User: The target is a GAF domain-containing protein from Deinococcus, possibly just one domain of it, and the binder is a nanobody.

Target sequence: MSTAPRPENEYARLMALAQYGILDTVPEESFDRLVRLASHVLQTPAAYLNFVDGHRQWSKAAAGASPVETPLSESMCAWTITQDTPMVVEDTQQDPRFCDYPMVTGQPHIRMYAGAPLITPSGHRIGTLCVTDTQVHPLSDTDLQTLQDLAALVVTEA

Starting nanobody: QVQLQESGGGLVQAGGSLRLSCAASGSTSSIDINGWYRQAPGKEREFVAGIFRDGSTKYADSVKGRFTISRDNDTVYLQMNSLKPEDTAVYYCAALVINRRDGPYNVWYWGQGTQVTVSS

Computed backbone of the complex, before any changes:
Amino acid sequence: MSTAPRPENEYARLMALAQYGILDTVPEESFDRLVRLASHVLQTPAAYLNFVDGHRQWSKAAAGASPVETPLSESMCAWTITQDTPMVVEDTQQDPRFCDYPMVTGQPHIRMYAGAPLITPSGHRIGTLCVTDTQVHPLSDTDLQTLQDLAALVVTEA
Amino acid sequence: QVQLQESGGGLVQAGGSLRLSCAASGSTSSIDINGWYRQAPGKEREFVAGIFRDGSTKYADSVKGRFTISRDNDTVYLQMNSLKPEDTAVYYCAALVINRRDGPYNVWYWGQGTQVTVSS
């Protein structure tokens, strides 16, 4: 399986993430609400708010699915945080990075992923707000802007 | 930009072998992943094999153990052994440039395709 490269300045990124104190905290309605809104507005069956630390992807909130913890070797969000713009995977079965990931080859059989990085005021990408579908699901430029705007609101809330 | 040119397709008997080649030109240092895809009539294009910048490889389950992808400089090969009639398709060379700055979509470059026909 293909593992995402670590972002530049990984140490500083992890320190920025740690300052939020968000990892392993209990569910909070303010984040649940934003994730539900992402799923609803983008019309996807699932959405997640995930934070990416040095060894895992961890879900703070999920809609249409249960929160999960995922090793970095199986994390699409670990790829998303290597860039400042949303990452779209139009068909996971066609993408050589992801086609053998367990969530693609097995349950829930994800076919589509779109993630927007959570960018701190200092420019560190600490996680993602993402949506998934079990079918190919095109997103418009407006949909991607909405996802990005919701990701910015998540950072404000954290 | 990247241009891709396939060669090596043709007609072969079941159980036979073919070797496809893909010559890349242009901004080839920007390529993150080279790959082979195929499309049979009436079906969606499907992933066959990929080779990453670090030399690691991936294969579709349907071809594992029979096909081998390799790269020598700007030429990518697909060695296809133990061919089956269901391997009949147009095979496309692909190059993926991961877009880290300028938008949500990666940049895909495609060759024009080469026909592989496996007779029973």

What is the site like?

Model: It is mostly loops, with some strand and helix. Target Pro96, Val88 and Leu144 offer nonpolar surface among charged residues such as Glu90, Arg97 and Asp100. Both chains are numbered sequentially, without an antibody scheme. All structures and outcomes here are computed, not measured.

User: The first step is p.Ile33Val in the binder's CDR1, where isoleucine rests against target Pro96 and Arg97. What happens?

Model: The mutation is favored by the calculation and is carried forward. Val33 touches only target Pro96. A smaller branched side chain seems sufficient, though the contacts don't explain the gain.

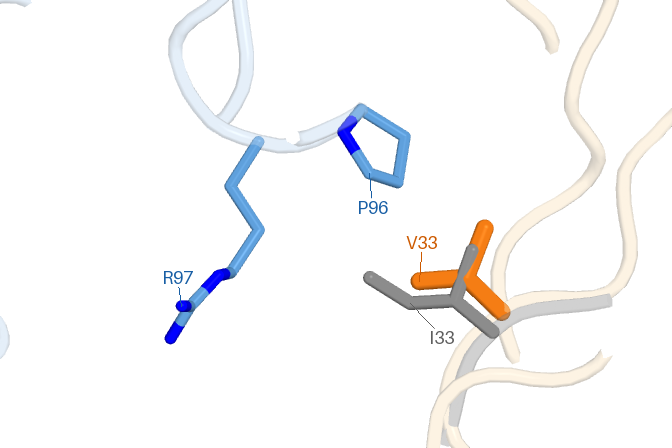
The p.Ile33Val site, with the old side chain gray, the new one orange, and target Pro96 and Arg97 blue. Only one of the repeated predictions is pictured each time, with dashes for its possible hydrogen bonds; the text follows the consensus of the predictions, so the two can differ.

User: In CDR2, Lys58 forms a salt bridge with target Asp100 and hydrogen bonds to Ser2 and the backbone of Pro96 and Arg97. What about p.Lys58Tyr?

Model: It is predicted to be severely damaging, and no reliable arrangement of the complex emerges. Tyrosine lacks the positive charge, and its hydroxyl probably cannot serve several acceptors as lysine's ammonium group does.

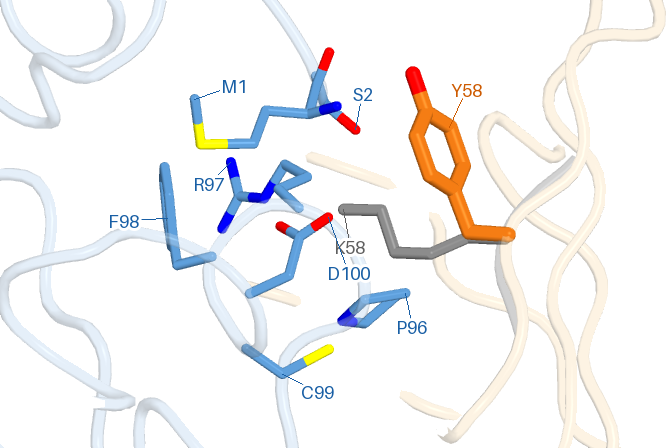
The p.Lys58Tyr variant overlaid on the earlier pose, near target Ser2, Pro96, Arg97 and Asp100.

User: Binder Phe52, also in CDR2, lies against target Ser2, Pro96 and Arg97. How does p.Phe52Ser fare?

Model: The calculation strongly disfavors it and cannot place the nanobody with confidence. Small, polar serine presumably leaves bare the surface that the ring covers.

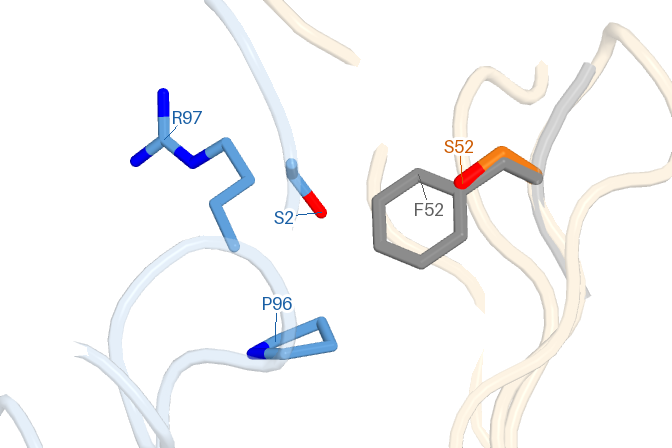
The p.Phe52Ser variant on the earlier pose, beside target Ser2, Pro96 and Arg97.

User: Next is p.Phe52Trp + p.Arg101Gly, changing that same ring and a CDR3 arginine that only grazes target Thr85. What is the result?

Model: The pair is predicted to be advantageous and joins the best design so far. Trp52 lies against target Pro96 and Arg97 but not Ser2, while Gly101 still grazes Thr85. A broad aromatic face plausibly suits the proline ring, but the two mutations' effects cannot be separated.

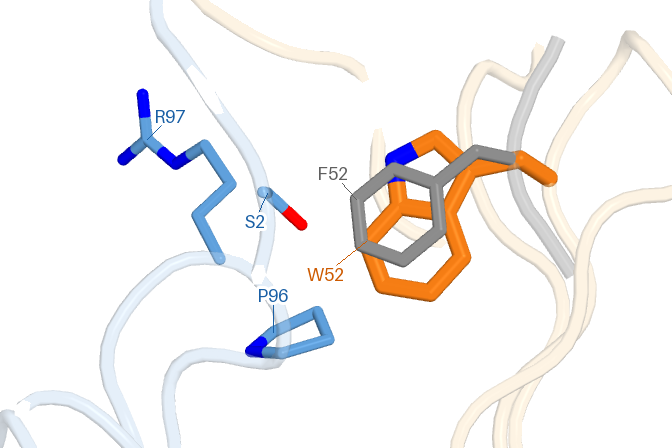
The p.Phe52Trp site with target Ser2, Pro96 and Arg97.

User: What about p.Lys58Asn + p.Ile98Leu + p.Asn106Leu? Lys58 still pairs with target Asp100. In CDR3, Ile98 leans on target Arg97, and Asn106 brushes target Asp95 and Arg97.

Model: This step is heavily disfavored, with no dependable pose. Asparagine is short and neutral, so losing the lysine's polar network is a likely cause, although the other mutations may contribute.

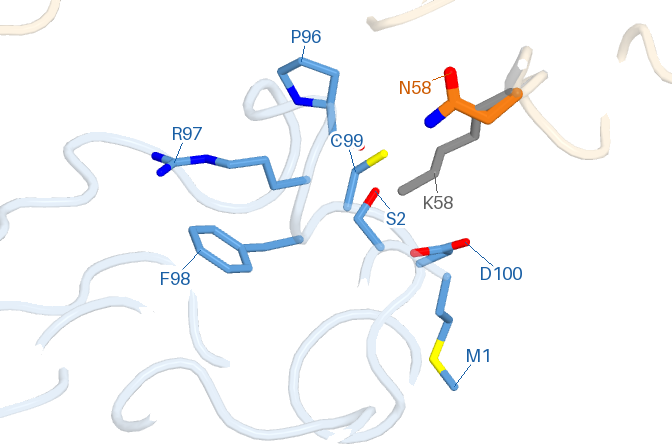
The p.Lys58Asn mutation overlaid on the earlier pose, near target Ser2, Pro96, Arg97 and Asp100.

User: Now p.Arg53Ser + p.Pro104Tyr + p.Tyr105Ser. Arg53 in CDR2 has no lasting target contact. In CDR3, Pro104 sits against target Pro86, Val88 and Leu144, with a backbone-to-backbone hydrogen bond to Val88. Tyr105 covers target Val88, Glu90 and Leu144 and hydrogen bonds to the Leu139 backbone.

Model: The combination is predicted to be damaging. Ser53 stays out of contact, and Ser105 only skims target Glu90. Tyr104 meets target Pro86, Asp141 and Leu144 and hydrogen bonds to Gln145 and Gln148, while binder Asn106 bonds to the target's Val88 backbone. These new contacts apparently fail to replace the original proline and tyrosine's fit.

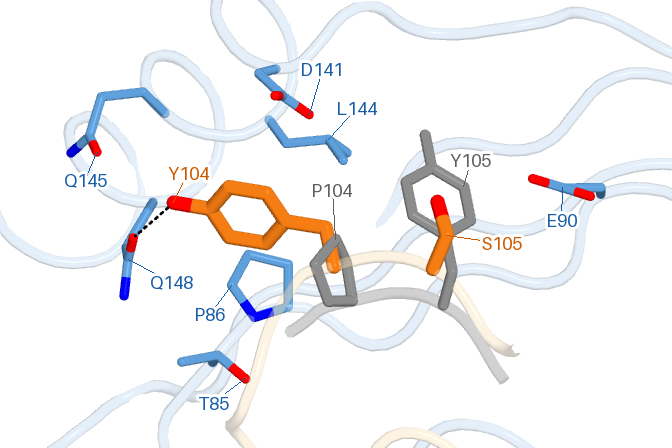
The p.Pro104Tyr + p.Tyr105Ser sites with target Pro86, Glu90, Asp141, Leu144, Gln145 and Gln148.

User: And p.Tyr105Phe alone, at the residue that reaches the target's Leu139 backbone?

Model: It is strongly disfavored by the calculation, leaving the binder's placement uncertain. Only the hydroxyl is removed, which suggests that its hydrogen bond helps anchor CDR3 and that ring packing alone is insufficient.

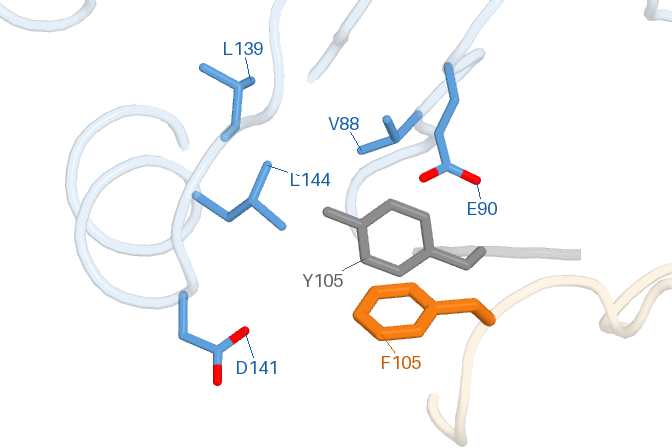
The p.Tyr105Phe variant on the earlier pose, with target Val88, Glu90, Leu139 and Leu144.

User: What does p.Pro104Tyr do by itself, replacing the proline bonded to target Val88?

Model: It is predicted to be very damaging. The pose shifts and Tyr104 finds no stable partner. Binder Glu44 loses its salt bridge to target Arg111, although binder Phe47 gains contacts with target Gln94. Proline's rigidity may shape the loop for backbone pairing. Tyr104 does make contacts in the earlier triple mutation, so its placement seems to depend on its neighbors.

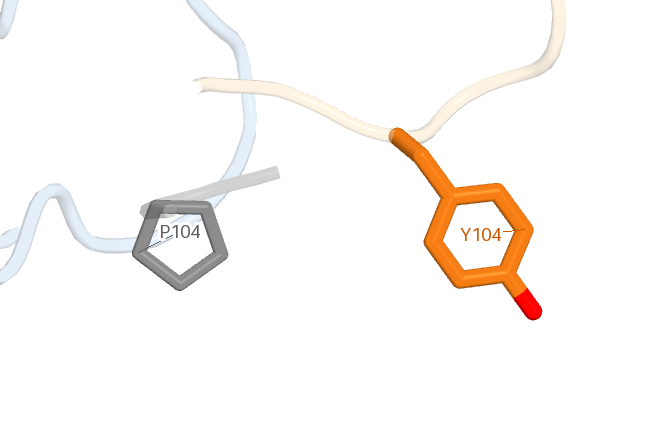
The p.Pro104Tyr site, with the old binder overlaid on the new pose.

User: Consider p.Lys58Arg + p.Gly103Ile + p.Pro104Ile. Lys58 and Pro104 hold target Asp100 and Val88 respectively, while Gly103 lightly touches target Gln83, Thr85 and Pro86.

Model: The calculation disfavors this by a wide margin and yields no trustworthy complex. Arginine keeps the charge with a different geometry, and two isoleucines may reshape CDR3. Any of the three could be responsible.

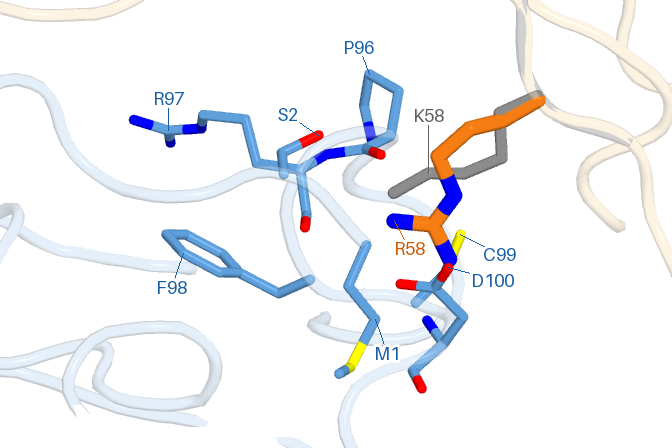
The p.Lys58Arg mutation on the earlier pose, near target Ser2, Pro96, Arg97 and Asp100.

User: How about p.Gly103Glu, at that same lightly contacting glycine?

Model: This mutation is favored and is kept. Glu103 itself only brushes target Gln83 and Thr85. Elsewhere, binder Gly101 gains a backbone hydrogen bond to target Thr85, binder Asn106 bonds to target Asp95, and binder Trp108 settles against target Gln94, though Pro104 loses its packing against target Val88. The benefit is probably indirect, through an adjusted loop shape.

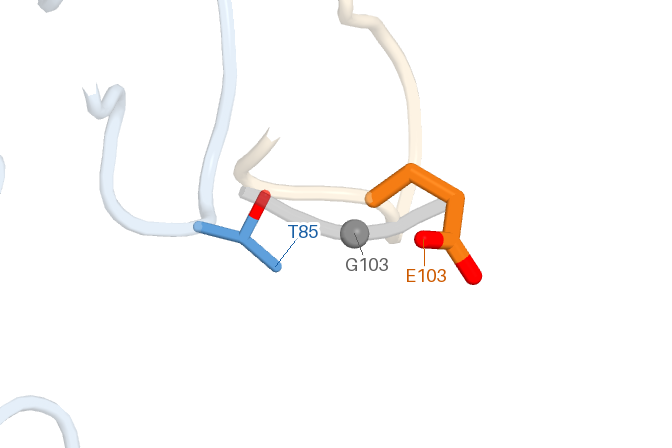
The p.Gly103Glu site beside target Thr85.

User: Next is p.Glu103Trp + p.Tyr105Ile. The glutamate is peripheral, and the tyrosine still contacts target Val88, Glu90, Leu139 and Leu144. What follows?

Model: The pair is predicted to be highly damaging, and no convincing pose appears. Isoleucine, like serine and phenylalanine, presumably cannot reproduce tyrosine's hydrogen bond, though the bulky tryptophan may also interfere.

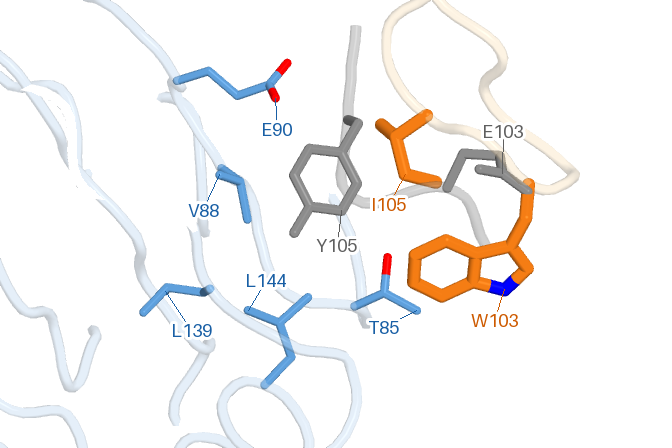
The p.Glu103Trp + p.Tyr105Ile variant on the earlier pose, with target Thr85, Val88, Glu90, Leu139 and Leu144.

User: What of p.Leu96Ile + p.Ile98Phe + p.Arg100Lys in CDR3? Leu96 rests on target Pro96, Ile98 rests on target Arg97, and Arg100 scarcely reaches target Gln83.

Model: This step is predicted to be advantageous and becomes the best design so far. Ile96 and Lys100 keep their predecessors' contacts, while Phe98 spans target Pro96 and Arg97. The binder's unchanged Asn99 now lies against target Met87 and hydrogen bonds to Arg97 and the Val88 backbone. Fuller packing may position that asparagine, but no single mutation can take the credit.

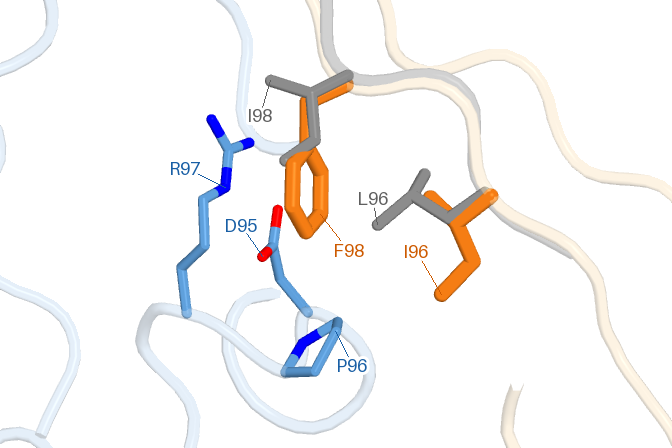
The p.Leu96Ile + p.Ile98Phe sites with target Asp95, Pro96 and Arg97.

User: What happens with p.Asn99Glu, given those contacts with target Met87, Val88 and Arg97?

Model: It is sharply disfavored. Glu99 instead touches target Gln83 and bonds to Thr85, and binder Asn106 loses its hydrogen bonds to target Asp95 and Arg97. A carboxylate cannot donate a hydrogen bond to a backbone carbonyl as an amide can, which may explain the rearrangement.

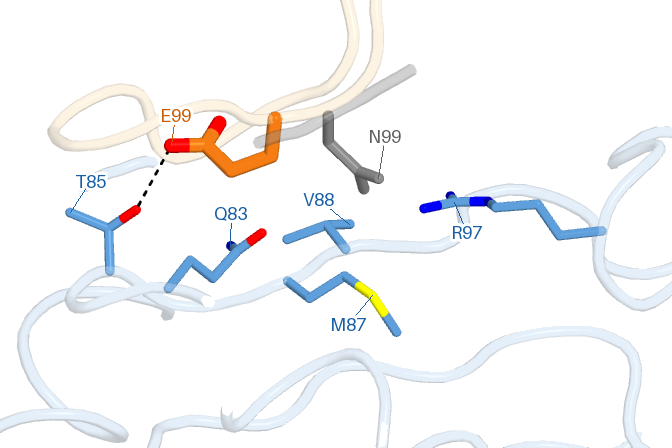
The p.Asn99Glu site with target Gln83, Thr85, Met87, Val88 and Arg97.

User: And p.Asn99Arg + p.Lys100Arg + p.Gly101Arg? Besides that asparagine, this replaces a lysine grazing target Gln83 and a glycine whose backbone bonds to target Thr85.

Model: It is predicted to be tolerated, performing about the same, so it is not adopted. Arg99 hydrogen bonds to the backbone of target Trp79, Thr80, Thr85 and Pro86 and still touches Met87. Arg100 stays marginal, and the Arg101 backbone bonds to target Gln83 and Thr85. One polar network seems to substitute for another without a net gain.

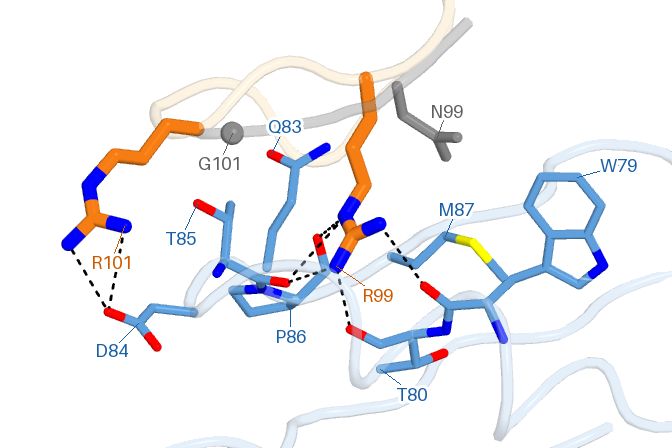
The p.Asn99Arg + p.Gly101Arg sites with target Trp79, Thr80, Gln83, Thr85, Pro86 and Met87.

User: How does p.Asn99Tyr fare, again replacing the asparagine that links target Val88 and Arg97?

Model: The calculation disfavors it. Tyr99 makes only glancing contact with target Trp79, Thr82, Gln83 and Arg97. Despite some new packing elsewhere, binder Gly101 and Pro104 lose their backbone hydrogen bonds to target Thr85 and Val88. The rigid ring probably cannot position a donor as asparagine or flexible arginine can.

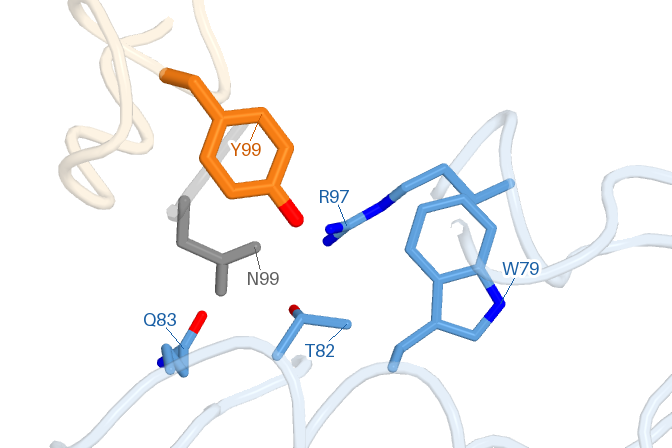
The p.Asn99Tyr site, with the old binder overlaid on the new pose, near target Trp79, Thr82, Gln83 and Arg97.

User: Which design is best overall?

Model: It carries p.Ile33Val + p.Phe52Trp + p.Leu96Ile + p.Ile98Phe + p.Arg100Lys + p.Arg101Gly + p.Gly103Glu. The calculation strongly favors it over the start and models its interface with confidence.

Final sequence: QVQLQESGGGLVQAGGSLRLSCAASGSTSSIDVNGWYRQAPGKEREFVAGIWRDGSTKYADSVKGRFTISRDNDTVYLQMNSLKPEDTAVYYCAAIVFNKGDEPYNVWYWGQGTQVTVSS

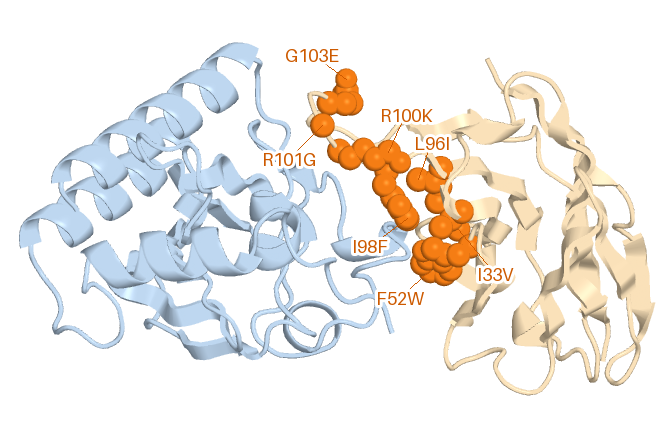
The final complex, with the target pale blue, the binder pale orange and the mutated side chains as orange spheres.

User: What does this target want from a binder?

Model: The predictions favor a nonpolar cradle around target Pro96, built from binder Val33 and Ile96 and the aromatic Phe47, Trp52 and Phe98. They also favor keeping binder Lys58 opposite target Asp100, Pro104 along the target's Val88 backbone, and Tyr105 within reach of target Leu139.

Binder position 99 appears to need a well-placed hydrogen bond donor, with asparagine retained and arginine tolerated in combination. Glutamate is preferred to glycine at 103. In the framework, Tyr37 and Arg45 hold target Gln94, and Glu44 pairs with target Arg111.

The predictions argue against a small polar residue at binder position 52, glutamate or tyrosine at 99, and replacing Lys58, Pro104 or Tyr105, where even removing the tyrosine's hydroxyl is expected to be costly.